Nanobody edits at the ThiS interface

The target was the sulfur carrier protein ThiS from Pseudomonadota.

Target sequence: MLIYVNGHTRTVPADCSVESLLQELGMAGQRVAVEVNQTVVPRGEHGRTRLEPDDRVEVIRAIGGG

Starting nanobody, numbered sequentially rather than by an antibody scheme: QVQLVESGGGSAQPGGSLRLSCAVSGSISSIARMGWFRQAPGKQRELVARIERADDIANYADSVKGRFTISRDNGWNTVYLQSNSLKPEDSAVYYCNVSEVISETDGIEYYWGQGTQVTVSS

Predicted complex (target, then binder):
Amino acid sequence: MLIYVNGHTRTVPADCSVESLLQELGMAGQRVAVEVNQTVVPRGEHGRTRLEPDDRVEVIRAIGGG
Amino acid sequence: QVQLVESGGGSAQPGGSLRLSCAVSGSISSIARMGWFRQAPGKQRELVARIERADDIANYADSVKGRFTISRDNGWNTVYLQSNSLKPEDSAVYYCNVSEVISETDGIEYYWGQGTQVTVSS
Repeated sequence: MLIYVNGHTRTVPADCSVESLLQELGMAGQRVAVEVNQTVVPRGEHGRTRLEPDDRVEVIRAIGGG
Repeated sequence: QVQLVESGGGSAQPGGSLRLSCAVSGSISSIARMGWFRQAPGKQRELVARIERADDIANYADSVKGRFTISRDNGWNTVYLQSNSLKPEDSAVYYCNVSEVISETDGIEYYWGQGTQVTVSS
């Protein structure tokens, strides 16, 4: 399925979670802020949050904390 | 209160140059990303250039690669866009954008400038 990550298109598997996306981006274990469609996805929800076609994901690495 | 003040816009001839500046002031604890977007009449706002503080790496839209250079001051309080080899297609309102990571739980805060007009003669 096609989604947008930081303004760029990306093809991901069906049933891709936010956690799986972060692993594909090489950001597993890093301190990041994640929003899906302008709604925050807290760190504890990454594994249970499933992405849908055309979702808009913003991922930014935190500064100073991590 | 966070304020973004853009400057350096104006008119240019094709092949000319402009240097845009955006100064960030106010109560902002940690800027994580700075960048420039632009919007021409009748078009959607598009990313021009963005720089990530975590690795100091810049990314550019394909339409400006090799012509535009994003940079920042040492304190991450001002972001610049050096716009060379300007084309009429670069005419747009240019917006400064700054992002702050509030936390992994509270997400991202976005700040936008009011925009500065860049006009390249045809």

All structures and binding outcomes here were computed, and none came from an assay.

The first trial made the edit p.Ser30Asp in CDR1, and predicted engagement of the target waned. Ser30 had only grazed target Ile63, and the variant could not be placed reliably on ThiS. A charge beside that hydrophobic side chain may have been unwelcome. The starting nanobody remained the reference, meaning the best design so far and the basis for the next trial.

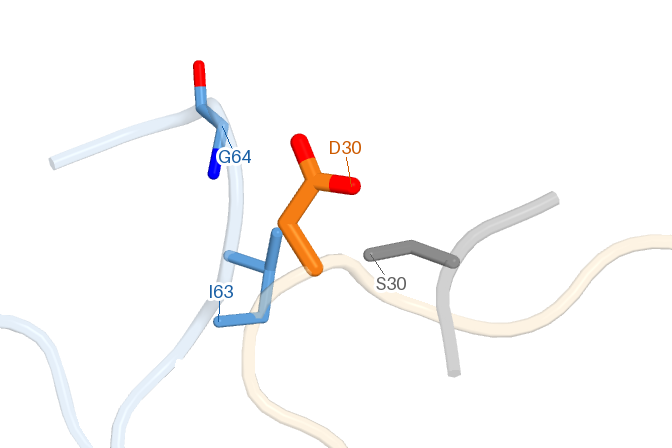
The p.Ser30Asp variant laid onto the reference pose near target Ile63 and Gly64, with the old side chain gray, the new one orange and target residues blue. Each close-up shows one of several predicted models, with close polar atoms joined by dashes; some don't hold up in repeat predictions, and the text doesn't count them.

For p.Ser103Val in CDR3, binding was predicted to persist unchanged. Serine had brushed target Ala33, whereas valine packed against target Arg31. Meanwhile, the binder's Glu104 lost its packing with target Arg31 and Arg43 and its hydrogen bond to the target's Val32 backbone. Gains and losses may have cancelled, and the edit was not kept.

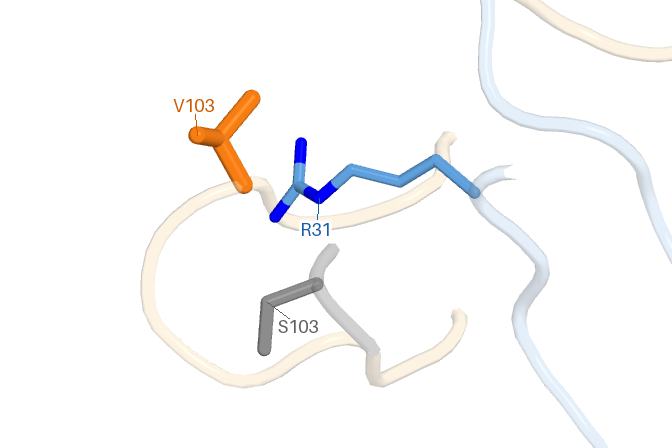
The p.Ser103Val edit beside target Arg31.

Given p.Glu104Tyr + p.Thr105Ser + p.Ile108Arg in CDR3, modelled binding dropped, and the reference stood. Glu104 had formed a salt bridge with target Arg43, Thr105 had skimmed target Val40 and Pro42, and Ile108 had rested against target Ala33, Glu35, Glu58 and Ile60. No dependable pose emerged. Arginine may have suited the partly hydrophobic seat of Ile108 poorly, but the edits were not separated.

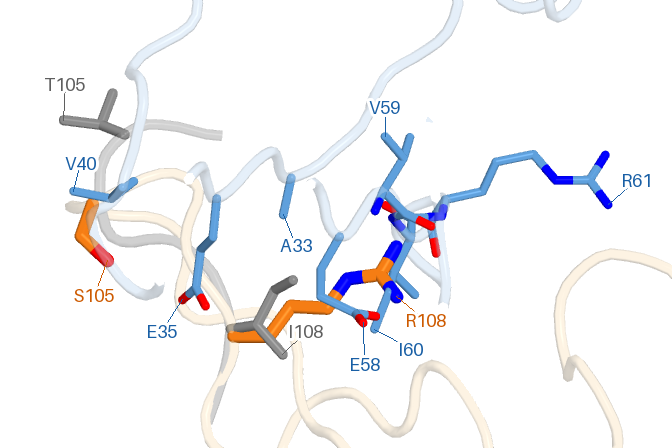
The p.Ile108Arg + p.Thr105Ser edits overlaid on the reference pose, with target Ala33, Glu35, Val40, Glu58 and Ile60.

With p.Ile31Val in CDR1, predicted engagement weakened, so isoleucine stayed. It had made only glancing contact with target Ile63, and the valine variant's placement was uncertain. So faint a contact did not explain the cost of trimming one carbon.

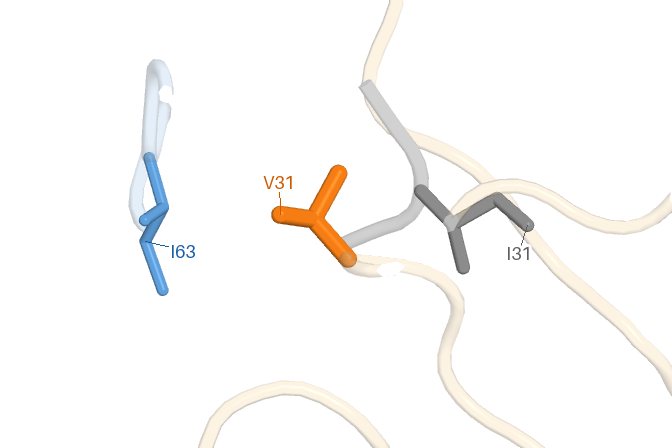
The p.Ile31Val edit near target Ile63.

For p.Tyr110Asp in CDR3, computed binding held steady. Tyr110 had hydrogen-bonded to target Glu35, while aspartate found no lasting partner, and the binder's Arg33 lost its bond to the target's Val59 backbone. Those bonds seemed dispensable here, but with nothing gained, tyrosine was retained.

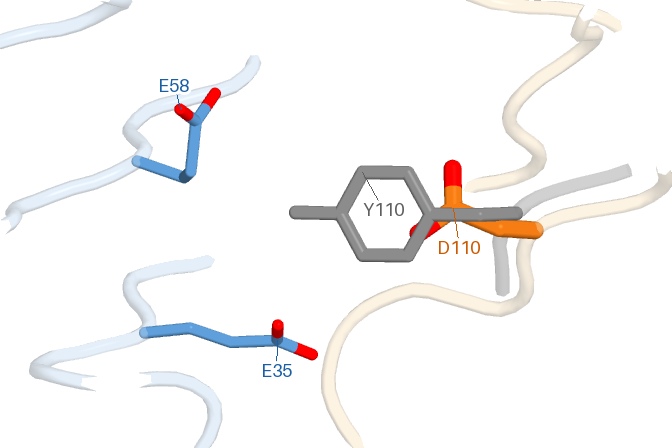
The p.Tyr110Asp edit with target Glu35 and Glu58.

Given p.Asp55Trp + p.Glu104Gln, expected binding fell, and both edits were discarded. Asp55 in CDR2 had paired with target Arg61, and Glu104 with target Arg43. Neutral replacements could not preserve those salt bridges, and tryptophan added considerable bulk. Without a trustworthy pose, lost charge and crowding were both possible causes.

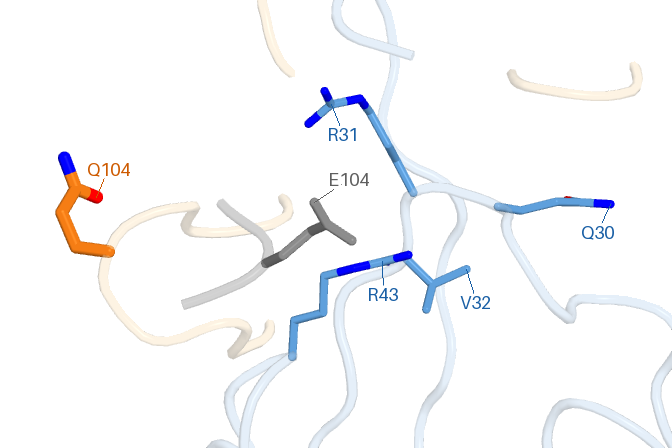
The p.Glu104Gln edit overlaid on the reference pose near target Gln30, Arg31, Val32 and Arg43.

Predicted engagement by the p.Ser103Asp variant was about the same, leaving the reference in place. Aspartate traded serine's faint contact for a salt bridge with target Arg31, and the binder's Asp106 bonded to the target's Arg43 backbone. As with valine, however, neighboring Glu104 lost its packing and its bond to target Val32, suggesting that positions 103 and 104 competed for this patch.

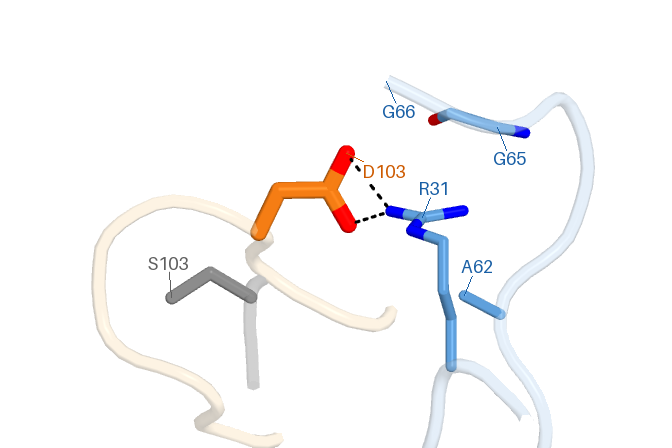
The p.Ser103Asp edit with target Arg31, Ala62, Gly65 and Gly66.

For p.Glu104Gln alone, binding was expected to remain as it was, and the edit was not adopted. Glutamine kept none of glutamate's contacts with target Arg31, Val32 and Arg43, while the binder's Ala32 settled against target Ile60. Glu104 thus looked less important than its contacts implied, which pointed to p.Asp55Trp, alone or in combination, as the trouble in the earlier pair.

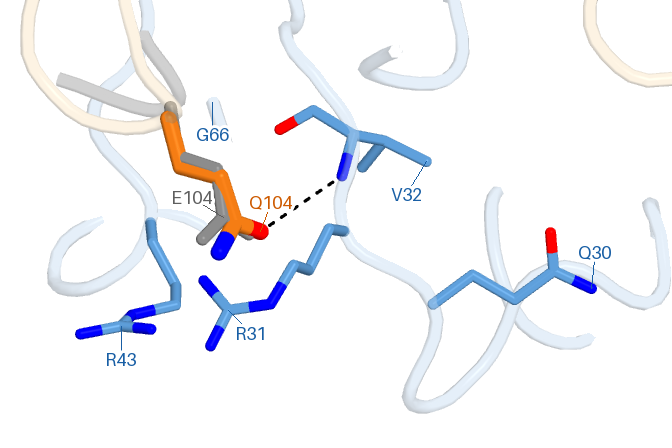
The p.Glu104Gln edit with target Gln30, Arg31, Val32 and Arg43.

Given p.Ala32Leu in CDR1, modelled binding declined, so alanine stayed. It had sat just within reach of target Ile60, Arg61 and Ile63. Leucine might seem a good match for those isoleucines, but the variant had no convincing pose, perhaps because there was too little room.

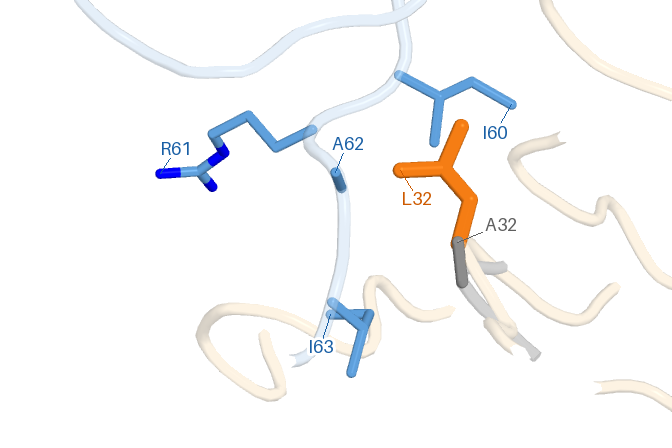
The p.Ala32Leu variant laid onto the reference pose beside target Ile60, Arg61, Ala62 and Ile63.

Engagement by the p.Ala32Tyr + p.Asp55Thr variant was predicted to wane, and the reference was unchanged. The pair put a large ring at position 32 and removed the charge that had paired with target Arg61. The new contacts were unresolved. Crowding would fit both leucine and tyrosine at 32, though the threonine could also have contributed.

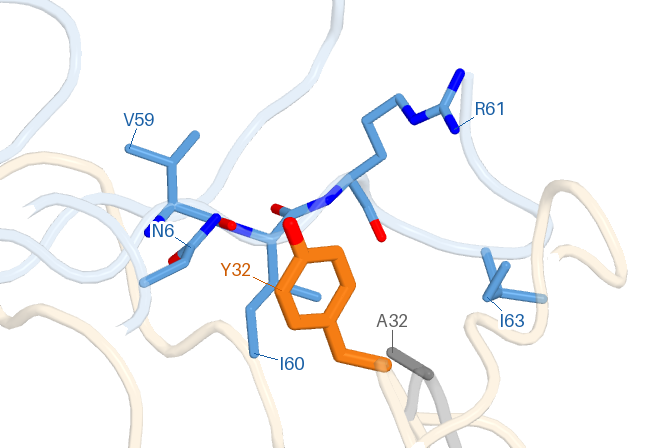
The p.Ala32Tyr edit overlaid on the reference pose near target Asn6, Val59, Ile60, Arg61 and Ile63.

For p.Arg33Val + p.Arg53Tyr + p.Tyr110Leu, predicted binding deteriorated, and none was kept. Arg33 in CDR1 had formed a salt bridge with target Glu58, bonded to the target's Val59 backbone and lain against its Ile60. Arg53 in CDR2 had leaned on target Ile63, and Tyr110 had bonded to target Glu35. Losing Arg33 was a plausible cause, but the combined edits and an uncertain pose left that open.

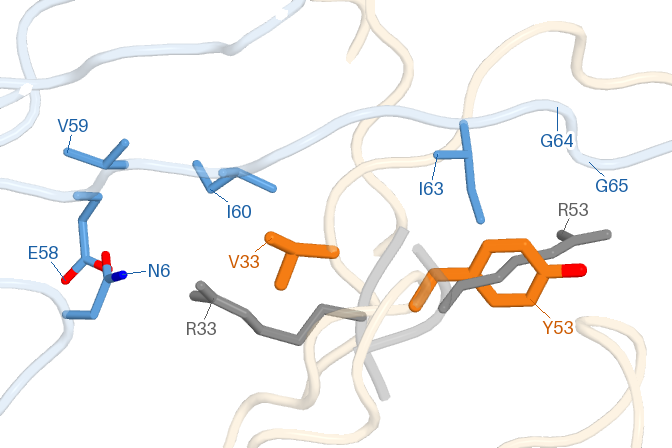
The p.Arg33Val + p.Arg53Tyr edits with target Glu58, Val59, Ile60 and Ile63.

Given p.Glu52Tyr + p.Glu104Arg, computed binding rose sharply, and the variant became the reference. Glu52 in CDR2 had scarcely reached target Ile60, whereas tyrosine packed against target Asn6 and Glu58 and hydrogen-bonded to the latter. Arg104 only brushed target Arg31. The pose shifted, so that the binder's Arg33 gained a salt bridge with target Glu35 and its Asn59 met target Asn6 and Gly7. The salt bridge from Asp55 to target Arg61 was lost, as were hydrogen bonds from the binder's Arg33 and Ile108. Replacing an acid with a ring near target Glu58 plausibly helped, although this trial could not divide the credit.

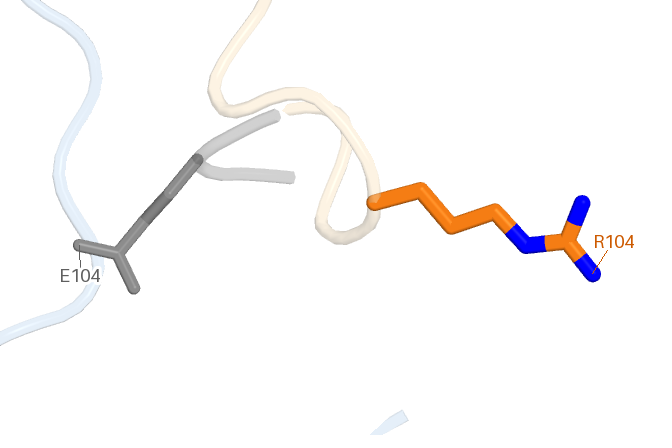
The p.Glu104Arg edit, with the old binder laid onto the new pose and no target residue close enough to draw.

With p.Arg53Lys + p.Asn59Gly + p.Gly107Asp, predicted engagement waned severely, and the set was rejected. Arg53 had rested on target Ile63, Asn59 in CDR2 had held the target's Asn6 backbone and Gly7, and Gly107 in CDR3 had grazed target Ala33. No reliable arrangement was found. Removing the asparagine side chain or forcing a charge against alanine could each have hurt.

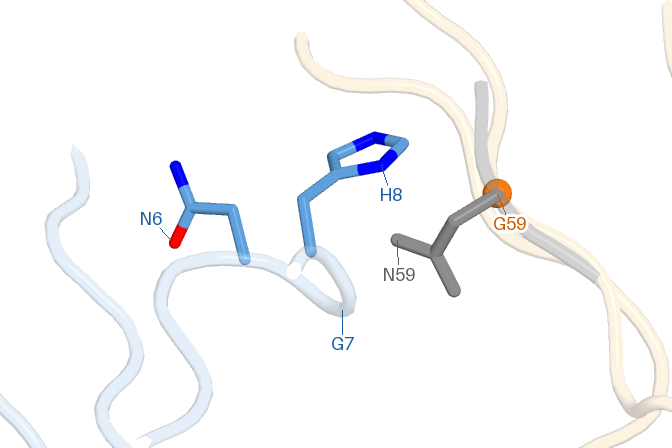
The p.Asn59Gly edit overlaid on the reference pose near target Asn6, Gly7 and His8.

For p.Asp106Gly in CDR3, modelled binding improved, giving a new reference. Aspartate's salt bridge with target Arg43 gave way to light contacts along target Val32 to Val34 and with target Val40, Val41 and Arg43. Elsewhere, the binder's Arg50 gained a salt bridge with target Glu35 and packing against target Glu58. A small, flexible glycine may have let the loop settle closer, outweighing the lost charge pair.

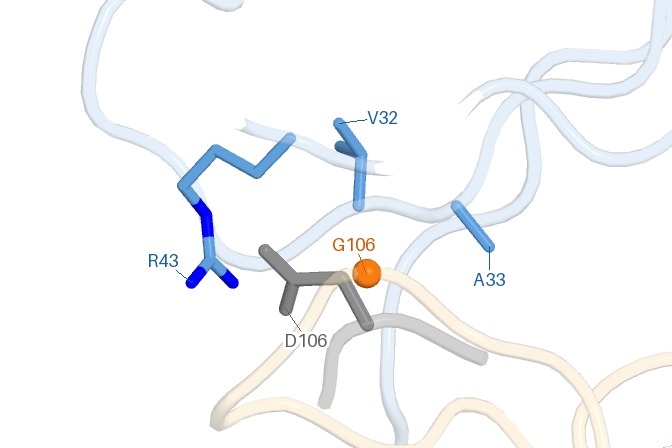
The p.Asp106Gly edit with target Val32, Ala33 and Arg43.

Given p.Tyr52Ser, expected binding dropped steeply, and tyrosine stayed. Serine kept no stable hold where the ring had engaged target Asn6 and Glu58, and the binder's Asn59 let go of target Asn6 and Gly7. A hydroxyl without the ring's reach and surface was apparently not enough.

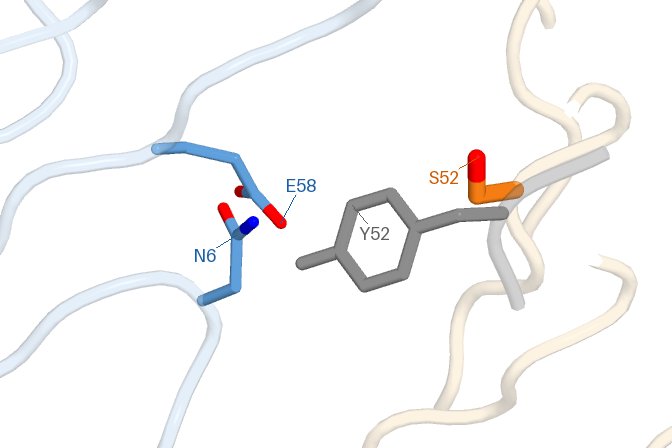
The p.Tyr52Ser edit with target Asn6 and Glu58.

Predicted engagement by the p.Tyr52Asp variant weakened greatly, so the reference stood. Aspartate lost the ring's contacts and only skimmed target Val59. The binder's Arg33 and Arg50 both gave up salt bridges with target Glu35 and picked up bonds to the target backbone. An acid here may have been repelled by target Glu58 and disturbed those arginines, though the serine result suggested that losing the ring was damaging in itself.

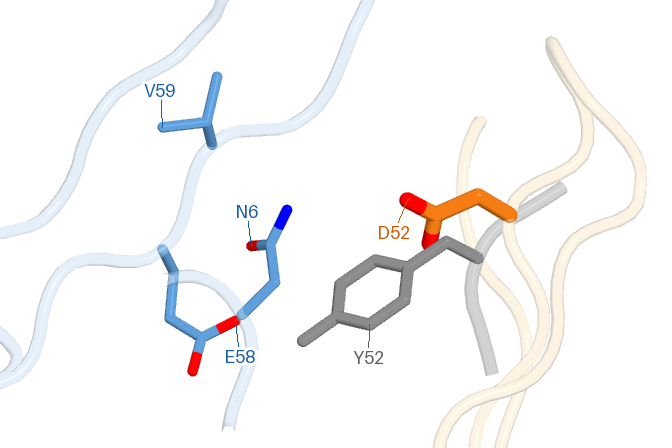
The p.Tyr52Asp edit with target Asn6, Glu58 and Val59.

For p.Tyr52His + p.Ile57Tyr + p.Ser103Val, binding was predicted to improve, and all were carried forward. Histidine preserved a ring and a hydrogen bond at target Glu58 while also packing against target Ile60. In CDR2, Ile57 had hardly reached target His8, but tyrosine lay against target Asn6 and Gly7 and bonded to the latter's backbone. Val103 lost serine's hydrogen bond to target Arg31, yet kept the packing there and its own backbone bond to target Arg43. Better coverage of the target loop by Tyr57 was a reasonable explanation, though it was not isolated.

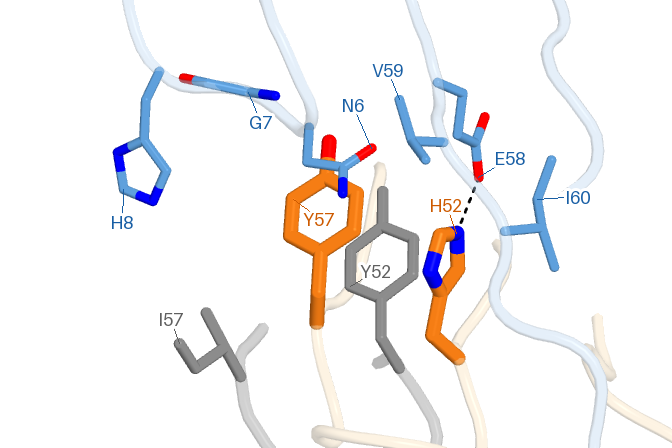
The p.Tyr52His + p.Ile57Tyr edits with target Asn6, Gly7, His8, Glu58 and Ile60.

Given p.Tyr57Trp, computed binding rose, and this became the reference. Tryptophan still covered target Asn6 and Gly7, bonded to the backbone of the former instead of the latter, and extended onto target Glu58. The binder's Asn59 also gained a hydrogen bond to that glutamate. The broader indole probably helped by spanning the target's loop and strand.

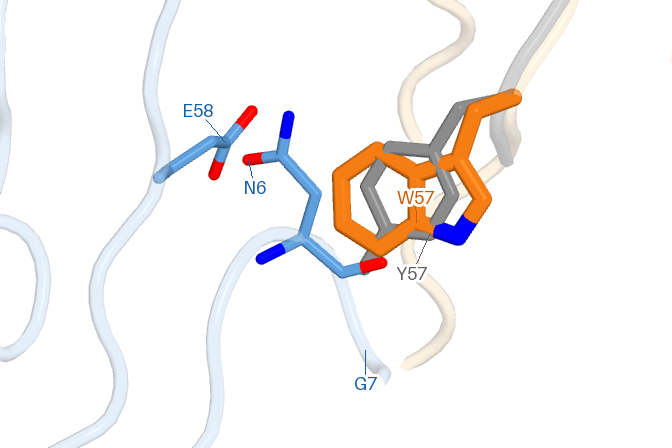
The p.Tyr57Trp edit with target Asn6, Gly7 and Glu58.

With p.Thr105Asn in CDR3, predicted engagement persisted unchanged, and threonine was retained. Both residues made the same backbone-to-backbone hydrogen bond with target Arg43, which likely explained why the side chain swap mattered little.

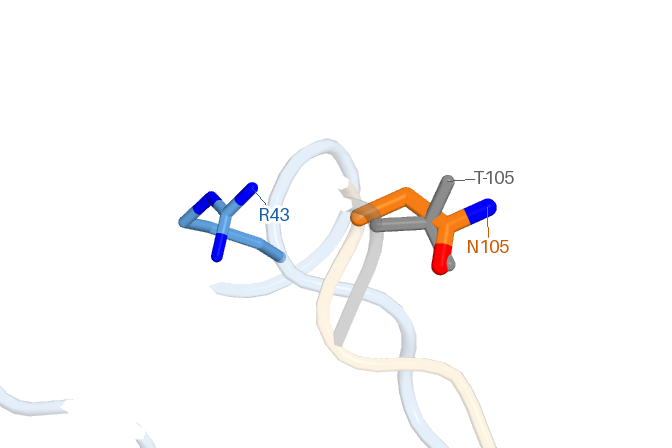
The p.Thr105Asn edit beside target Arg43.

The best design overall carried p.Glu52His + p.Ile57Trp + p.Ser103Val + p.Glu104Arg + p.Asp106Gly. It had a confidently modelled interface and was predicted to bind far better than the starting nanobody.

Final sequence: QVQLVESGGGSAQPGGSLRLSCAVSGSISSIARMGWFRQAPGKQRELVARIHRADDWANYADSVKGRFTISRDNGWNTVYLQSNSLKPEDSAVYYCNVSEVIVRTGGIEYYWGQGTQVTVSS

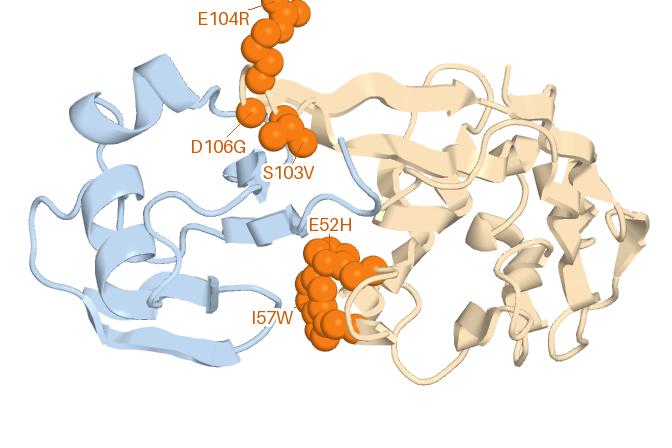
The whole final complex, with the target pale blue, the binder pale orange and side chains that differ from the start shown as orange spheres.

The predictions favored a binder built around the target's strand residues Glu35, Glu58 and Ile60 and its Asn6 to Gly7 loop. Binder position 52 did best with a ring able to hydrogen-bond, either tyrosine or histidine, and position 57 with a broad aromatic, tryptophan ahead of tyrosine. Arginines at 33 and 50 paired with both target glutamates, supported by hydrogen bonds from the binder's Asn59 and Tyr110. In CDR3, hydrophobic Val101 and Ile108 together covered target Ala33, Val40, Ile60 and Ala62. Glycine was preferred to aspartate at 106, and positions 103 to 105 held target Arg43 through their backbone and had tolerated the single substitutions tried.

The predictions disfavored small or acidic side chains at binder position 52, bulk at 32, aspartate at 30 and valine at 31. Replacing the binder's Arg33, Arg53, Asp55, Asn59, Gly107 or Ile108 also accompanied weaker predicted binding, but only in combined edits, so those warnings were less certain. Salt bridges to target Arg31 and Arg43 brought no clear predicted benefit, whereas hydrogen-bonding rings around target Glu58 did.